# A nanobody against an antirestriction protein

The starting design was a 117-residue nanobody directed at an antirestriction protein from Gammaproteobacteria.

Target sequence: MSITRKIVEGKSRTGILPRYIGNQFMHFEQMIYGYANHFVEGYQGGFWKFYSLSNEGFYMSLDSDKEFTFANPDNYFSESMDADTMSIIINLYVYNHLAFKYEHQNSVASARFTKLYLHLNDYATEHPNAATIFRAID

Starting nanobody: QVQLQESGGGLVQPGGSLRLSCAASGFTFSLFGMRWYRQAPGEEREFVAFISKSGSKTNYADSVKGRFTISRDNGKNTLYLQMNSLKPEDTAVYFCVARLYYGVESWGQGTQVTVSS

The two are predicted to dock like this:
């Protein structure tokens, strides 16, 4: 049962964040950029692609051919990886953060971010760099 | 709502052993890495040990390496610290800590460990 990924391009990008993320979509987007600035060595912005997943998942992925070092001293992780692998890790971190943040403030939002986390996590189990991703979020 | 409750502290002779436990509730324990910290009288809180959410990765302060072992049982929502070859300088209040996301931590009340003859 393979989870497929589809790029969201052109006019379809408009409105896709509110559809998947809900009312907190601007906050979510800013947190993606903030997490990249905090954890990713050499990140200086760029264009982020939007991917929808066949299991109703979603994630933002930096459009870059560069390798990046993702470093989180809190779990003693530091490894270099491609932009897509780094991006999946960032989205998983942000989904987990927002699910917890809203747990007692907005249960609908918390449940939505939990669902998004689980769907991206399932995709990550099938990803070529699954081992790296799961070490980074461990 | 996050609750961390330490137990297992006490008075022990130099060279002795203790096992600390931390019961966790109010959050999904298996999704977060866990830590032990300690604080001796008049001192700052000091990192002791870390364990990743799966338990596959650990890290220790140099002062406790080889003597202390951190572990967890995700089925029981419990964190452990096995302390062997205890020394007087290990005397402290030991805290269970959950770092929920960067910049946000939850701390237990602490359990006293006293190493004295």
């Amino acid at each position: 049962m393979s989870i497929t990924r589809k790029i969201v391009e052109g006019k379809s990008r408009t409105g896709i964040l509110p559809r998947y993320i809900g009312n907190q979509f601007m906050h979510f987007e800013q947190m993606i950029y903030g997490y990249a600035n905090h954890f990713v060595e050499g990140y200086q912005g760029g264009f982020w692609k939007f991917y929808s997943l066949s299991n109703e998942g979603f994630y933002m992925s930096l459009d870059s051919d560069k390798e990046f070092t993702f470093a989180n001293p809190d779990n003693y992780f530091s490894e270099s990886m491609d932009a897509d692998t780094m991006s999946i890790i960032i989205n998983l971190y942000v989904y987990n953060h927002l699910a917890f943040k809203y747990e007692h403030q907005n249960s609908v939002a918390s449940a939505r971010f939990t669902k998004l986390y689980l769907h991206l996590n399932d995709y990550a189990t099938e990803h070529p760099n699954a081992a790296t991703i799961f070490r980074a979020i461990d | 709502q996050v609750q961390l409750q330490e137990s297992g502290g006490g008075l022990v002779q130099p060279g002795g052993s203790l096992r600390l436990s931390c019961a966790a509730s109010g959050f999904t324990f298996s999704l977060f890495g866990m830590r032990w910290y300690r604080q001796a009288p008049g001192e700052e809180r000091e990192f002791v040990a870390f364990i990743s959410k799966s338990g596959s990765k650990t890290n220790y302060a140099d002062s406790v390496k080889g003597r202390f072992t951190i572990s967890r049982d995700n089925g029981k929502n419990t964190l452990y610290l096995q302390m062997n070859s205890l020394k007087p300088e290990d005397t402290a209040v030991y805290f269970c800590v959950a770092r929920l996301y960067y910049g946000v931590e939850s701390w237990g009340q602490g359990t006293q460990v006293t190493v004295s003859s």

Every structure here was predicted, and every effect on binding was judged from a computed interface rather than measured. Residues are numbered sequentially along each chain, not by an antibody scheme.

The nanobody's CDR3 lay against the target's helical residues Tyr35, His38, Phe39, His97 and Phe100, with CDR1 also touching that phenylalanine. CDR2 hydrogen-bonded to the target's terminal Asp138 and covered its Asn75 and Tyr76, while the binder's Arg35 and Arg99 engaged the neighbouring Asp74. Each round modified the template, meaning the best design so far.

## 1. Tyr102→Leu

Tyr102→Leu in CDR3 left the modelled interaction about as strong as before. Leucine packed against the target's Tyr35, His38 and Phe39 as tyrosine had, suggesting that nonpolar bulk sufficed in this template. The replacement was not kept.

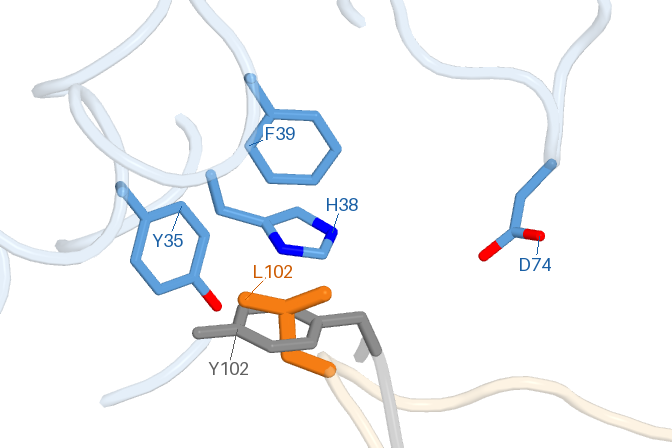
Tyr102→Leu beside the target's Tyr35, His38 and Phe39, with the old side chain gray, the new one orange and target residues blue. The close-ups each come from a single predicted structure, whose polar contacts are dashed; the text follows the consensus of the predictions, so the two can differ.

## 2. Ser54→Leu

With Ser54→Leu in CDR2, the modelled interaction weakened. Serine had hydrogen-bonded to the target's Asp138 through both backbone and hydroxyl. Leucine retained only the backbone bond and set hydrocarbon against the acid, probably a poor exchange. The binder's Lys57 also left the target's Tyr76. Serine stayed.

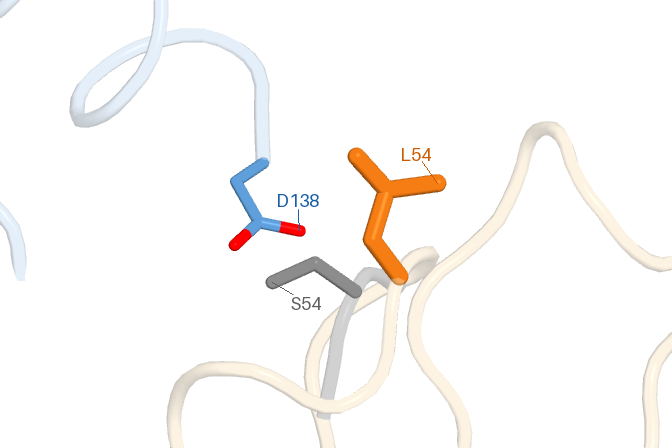
Ser54→Leu and the target's Asp138.

## 3. Phe32→Ser

Phe32→Ser in CDR1 made little difference to predicted binding. Serine had no steady contact where the ring had touched the target's Phe100, and the binder's Val2 lost that partner too. This packing apparently contributed little, and the template stood.

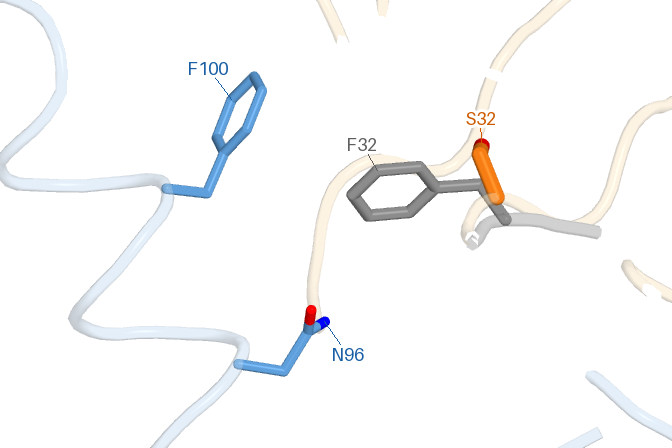
Phe32→Ser near the target's Asn96 and Phe100.

## 4. Ser54→His and Tyr101→His

Together, Ser54→His in CDR2 and Tyr101→His in CDR3 made the modelled interaction far weaker. Serine had bonded to the target's Asp138, and tyrosine had packed against its His97 and Phe100. The variant could not be placed reliably, so neither histidine could be singled out, and both were discarded.

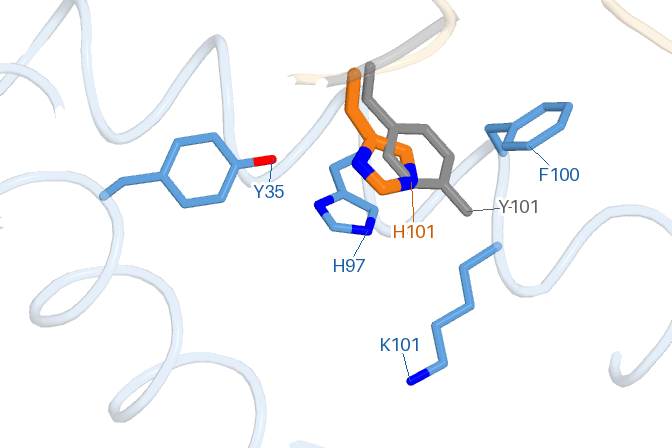
Tyr101→His with the target's Tyr35, His97, Phe100 and Lys101.

## 5. Tyr102→Ile

After Tyr102→Ile, predicted strength was essentially unchanged. The branched side chain still met the target's Tyr35, His38 and Phe39, and the release of its Tyr76 by the binder's Lys57 carried no evident cost. Tyrosine was retained.

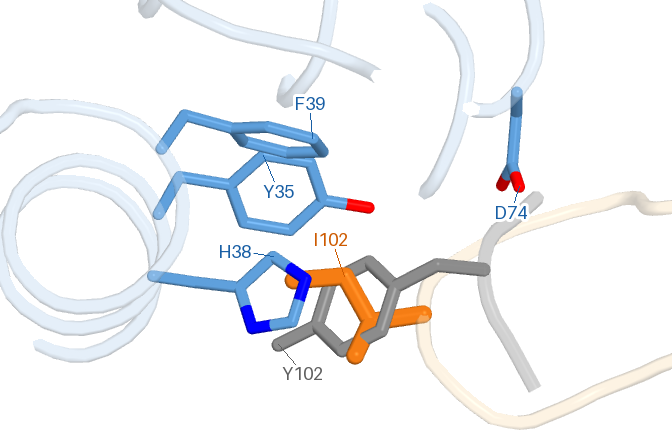
Tyr102→Ile against the target's Tyr35, His38 and Phe39.

## 6. Ser54→Lys

Ser54→Lys sharply weakened the modelled interaction. A positive charge might have seemed a good match for the target's Asp138, but no dependable binding arrangement emerged. The site probably needed a short hydrogen-bond donor, and serine remained.

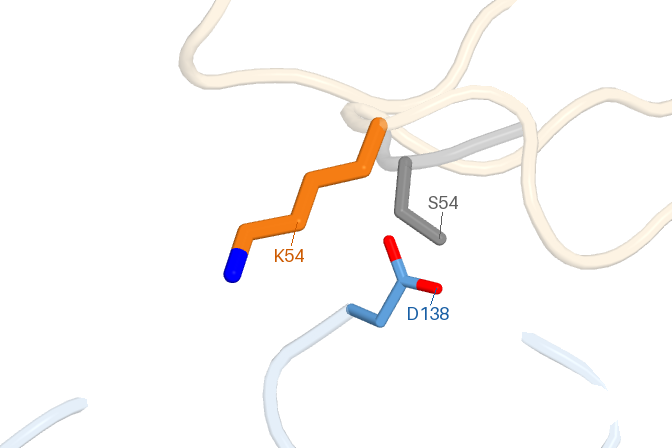
Ser54→Lys beside the target's Asp138.

## 7. Leu100→Pro

The CDR3 replacement Leu100→Pro strengthened the modelled interaction. Both residues packed on the target's Phe100, and the binder's Lys57 lost its packing on the target's Tyr76, so contacts did not explain the gain. Proline restricts the backbone and may have held the loop in a suitable shape. This became the template.

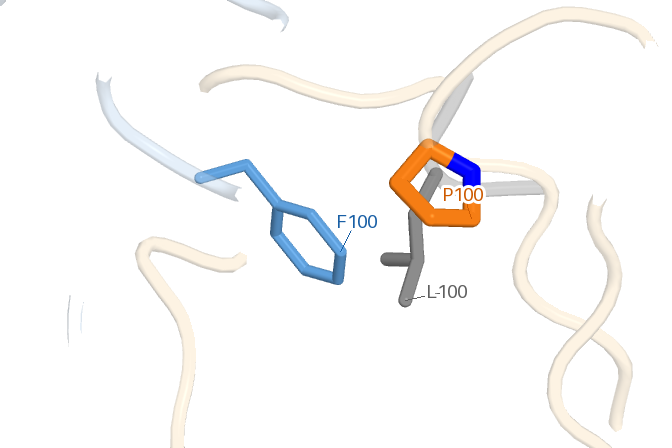
Leu100→Pro against the target's Phe100.

## 8. Arg35→Lys and Phe50→Ile

Pairing Arg35→Lys in CDR1 with Phe50→Ile in CDR2 gave a much weaker modelled interaction. Arginine had bonded to the backbone of the target's Asp74, and phenylalanine had covered its Asn75 and Tyr76. The smaller replacements only grazed this loop. The nanobody shifted, and its Tyr101 left the target's His97 and Phe100. Either replacement could have been responsible, and neither was kept.

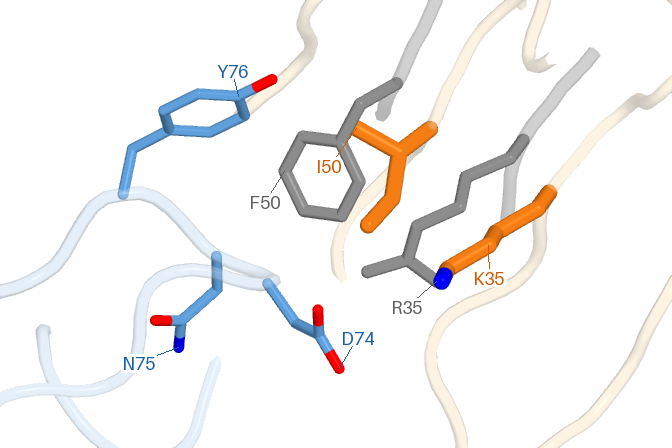
Arg35→Lys and Phe50→Ile near the target's Asp74, Asn75 and Tyr76.

## 9. Pro100→Leu and Tyr102→Phe

Predicted binding weakened when Pro100→Leu was combined with Tyr102→Phe. Leucine still touched the target's Phe100, and the new ring still met its Tyr35, His38 and Phe39. Given round 7, losing proline was the likelier cause, though this pair did not isolate it. The template held.

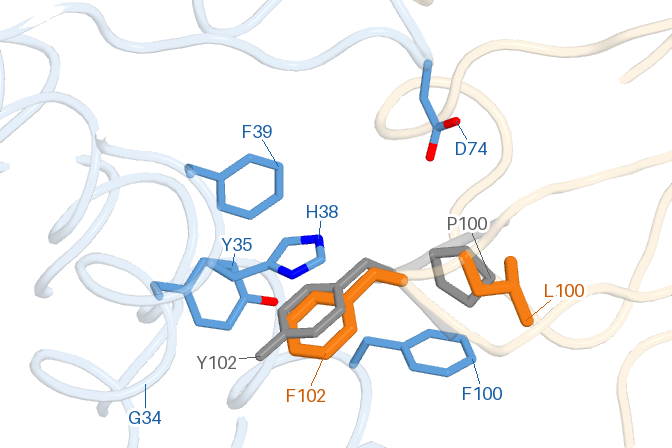
Pro100→Leu and Tyr102→Phe with the target's Tyr35, His38, Phe39 and Phe100.

## 10. Tyr102→Leu

Tyr102→Leu, now on the proline template, weakened the modelled interaction. Leucine reached the target's His38 but no longer its Tyr35 or Phe39. A stiffer loop was perhaps less able to bring a smaller side chain into place, which would explain the difference from round 1. Tyrosine stayed.

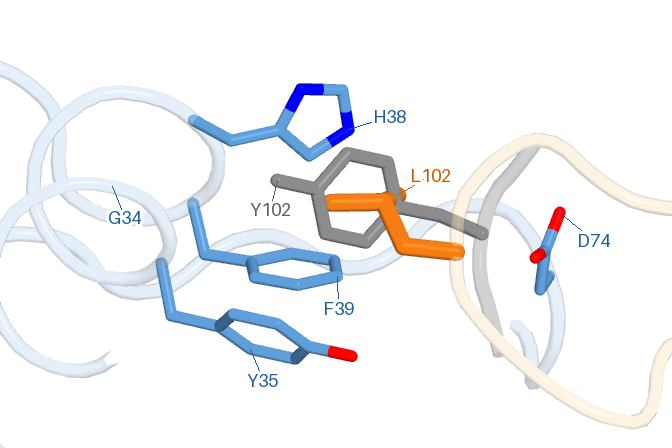
Tyr102→Leu near the target's Tyr35, His38 and Phe39.

## 11. Lys53→Arg

With Lys53→Arg in CDR2, the modelled interaction grew stronger. In the template, lysine had bonded to the target's Tyr117 and Ile137 backbone and rested on its Asp138. Arginine preserved all this and added packing on Ile137, plausibly because its broad guanidinium group offered more surface with the same charge. It was carried forward.

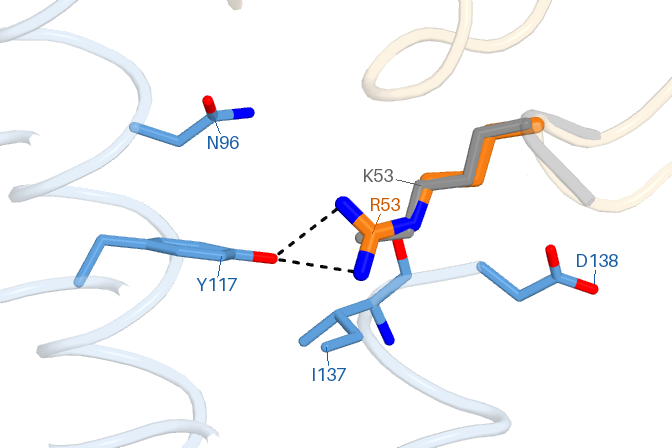
Lys53→Arg among the target's Asn96, Tyr117, Ile137 and Asp138.

## 12. Arg35→Lys, Ser54→Ala and Pro100→Gly

Arg35→Lys, Ser54→Ala and Pro100→Gly together left predicted binding far weaker. Lysine lost hold of the target's Asp74, alanine lacked a hydroxyl for its Asp138, and flexible glycine gave up its Phe100, merely brushing Asn96. The binder's Tyr101 also lost its packing. The damage could not be apportioned, and the set was dropped.

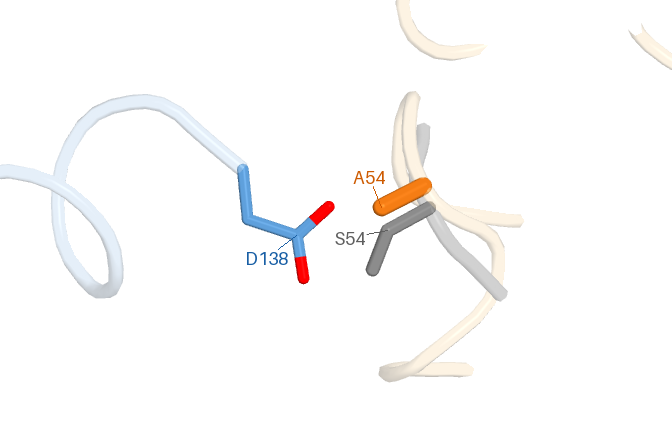
Ser54→Ala beside the target's Asp138.

## 13. Leu31→Phe, Phe32→Tyr and Gly33→Tyr

The CDR1 replacements Leu31→Phe, Phe32→Tyr and Gly33→Tyr strengthened the modelled interaction. Where leucine had made only glancing contact, Phe31 packed on the target's Tyr117 and bonded through its backbone to Asn96. The binder's Tyr32 kept the old ring's packing on the target's Asn96 and Phe100 and added hydrogen bonds to their backbones.

Glycine had had no steady partner, whereas Tyr33 bonded to the target's Asn72, Asn75 and Asp138 backbone. The nanobody shifted, and its Arg35 formed a salt bridge with the target's Asp74. Rings able to both pack and hydrogen-bond seemed to suit this mixed surface, although no single replacement could be credited. All entered the template.

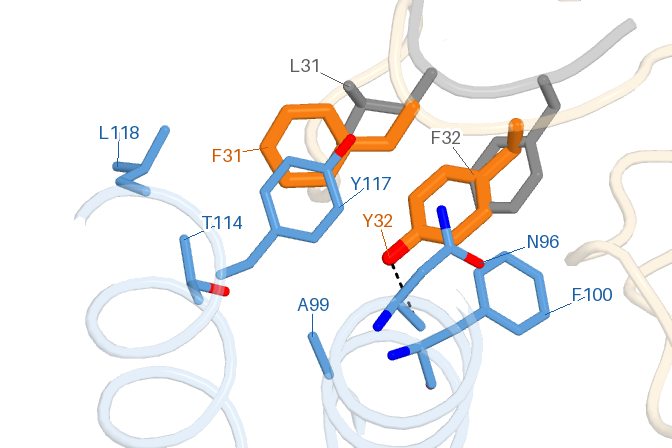
Leu31→Phe and Phe32→Tyr with the target's Asn96, Phe100 and Tyr117.

## 14. Ser106→Phe

Ser106→Phe in CDR3 made the modelled interaction much weaker. Either side chain touched the target's Phe100, but with the ring present, the binder's Tyr32, Tyr33 and Thr58 lost hydrogen bonds to the target's Asn96, Asn72 and Tyr76, respectively. The bulk probably disturbed the wider fit, despite some new contacts elsewhere. Serine was kept.

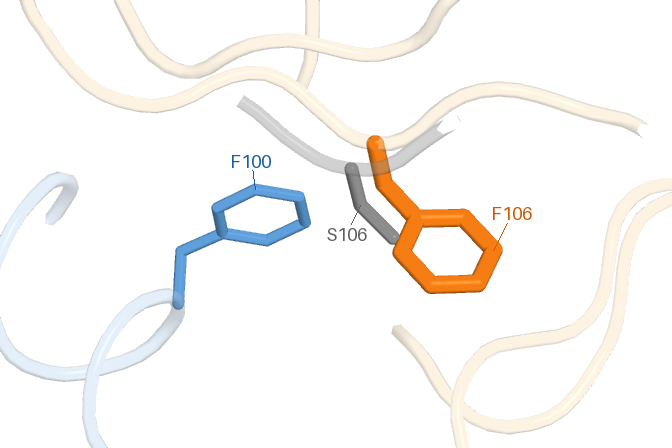
Ser106→Phe against the target's Phe100.

## 15. Phe50→Tyr

Phe50→Tyr caused a large drop in predicted strength. The ring moved from the target's Asp74 to its Asn75 and Tyr76. Meanwhile, the binder's Tyr33 lost bonds to the target's Asn72 and Asp138, and Phe31 lost its bond to Asn96. There may have been no room for the hydroxyl without displacing CDR1. The template was unchanged.

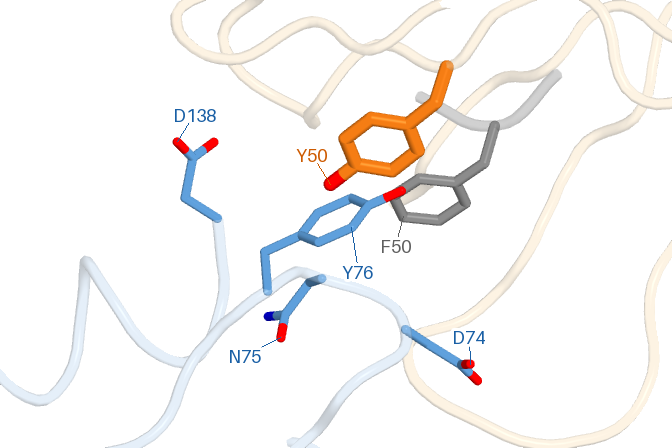
Phe50→Tyr near the target's Asp74, Asn75, Tyr76 and Asp138.

## 16. Tyr102→Phe

On its own, Tyr102→Phe left the modelled interaction about level. Packing on the target's Tyr35, His38 and Phe39 persisted, as did bonds from the binder's backbone to Tyr35 and His97. The hydroxyl thus appeared dispensable, supporting the reading of round 9. The replacement was not adopted.

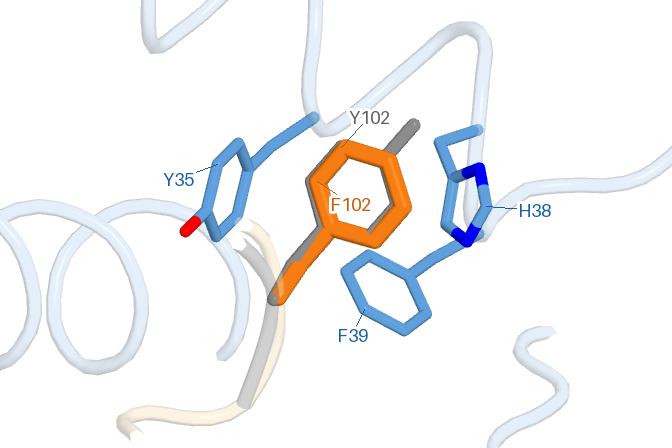
Tyr102→Phe against the target's Tyr35, His38 and Phe39.

## 17. Thr58→Tyr and Arg99→Ser

Combining Thr58→Tyr in CDR2 with Arg99→Ser in CDR3 yielded a stronger modelled interaction. Position 58 kept its backbone bond to the target's Tyr76, with no new side-chain contact. Serine gave up arginine's salt bridge to the target's Asp74 and only skimmed its Phe100, while the binder's Arg35 still paired with that acid. The contacts did not account for the gain, and neither replacement was tested alone. Both were kept.

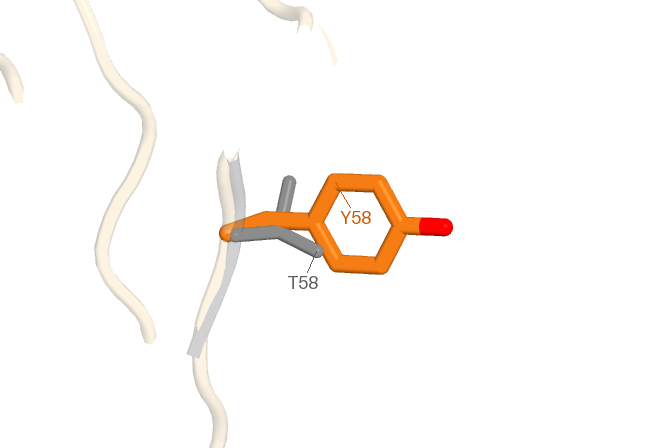
Close-up of Thr58→Tyr, with no target residue near enough to be drawn.

## The final design

The design from round 17 was the best overall, with a confidently modelled interface and far stronger predicted binding than the start. It carried Leu31→Phe, Phe32→Tyr, Gly33→Tyr, Lys53→Arg, Thr58→Tyr, Arg99→Ser and Leu100→Pro.

Final nanobody: QVQLQESGGGLVQPGGSLRLSCAASGFTFSFYYMRWYRQAPGEEREFVAFISRSGSKYNYADSVKGRFTISRDNGKNTLYLQMNSLKPEDTAVYFCVASPYYGVESWGQGTQVTVSS

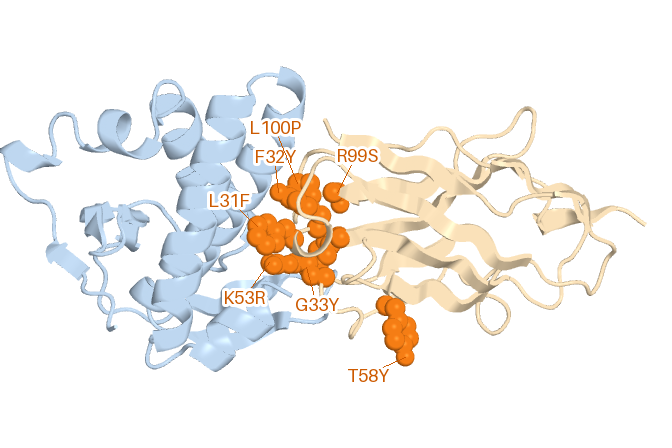
The final complex, with the target pale blue, the binder pale orange and side chains that differ from the start shown as orange spheres.

## What the target wanted

Around the target's Asp138, the predictions favoured small hydroxyl donors, above all the binder's Ser54, supported by Ser52 and Ser56. Arginine at binder position 53 suited the adjoining Ile137 and Tyr117. At the target's Asp74 loop, the favoured designs retained the binder's Arg35 and Phe50, whereas Arg99 could be given up alongside Thr58→Tyr.

On the helical face, the predictions favoured the binder's Pro100 against the target's Phe100, and an aromatic ring at binder position 102 against the target's Tyr35, His38 and Phe39. Aromatic residues at binder positions 31 to 33, as a group, linked this face to the polar loops.

The changes to avoid were long or nonpolar side chains at binder position 54, tyrosine at 50, a bulky ring at 106, and leucine at 102 once Pro100 was present. Lysine at 35, isoleucine at 50, glycine at 100 and histidine at 101 appeared only in combinations that weakened predicted binding, so their individual effects remained uncertain.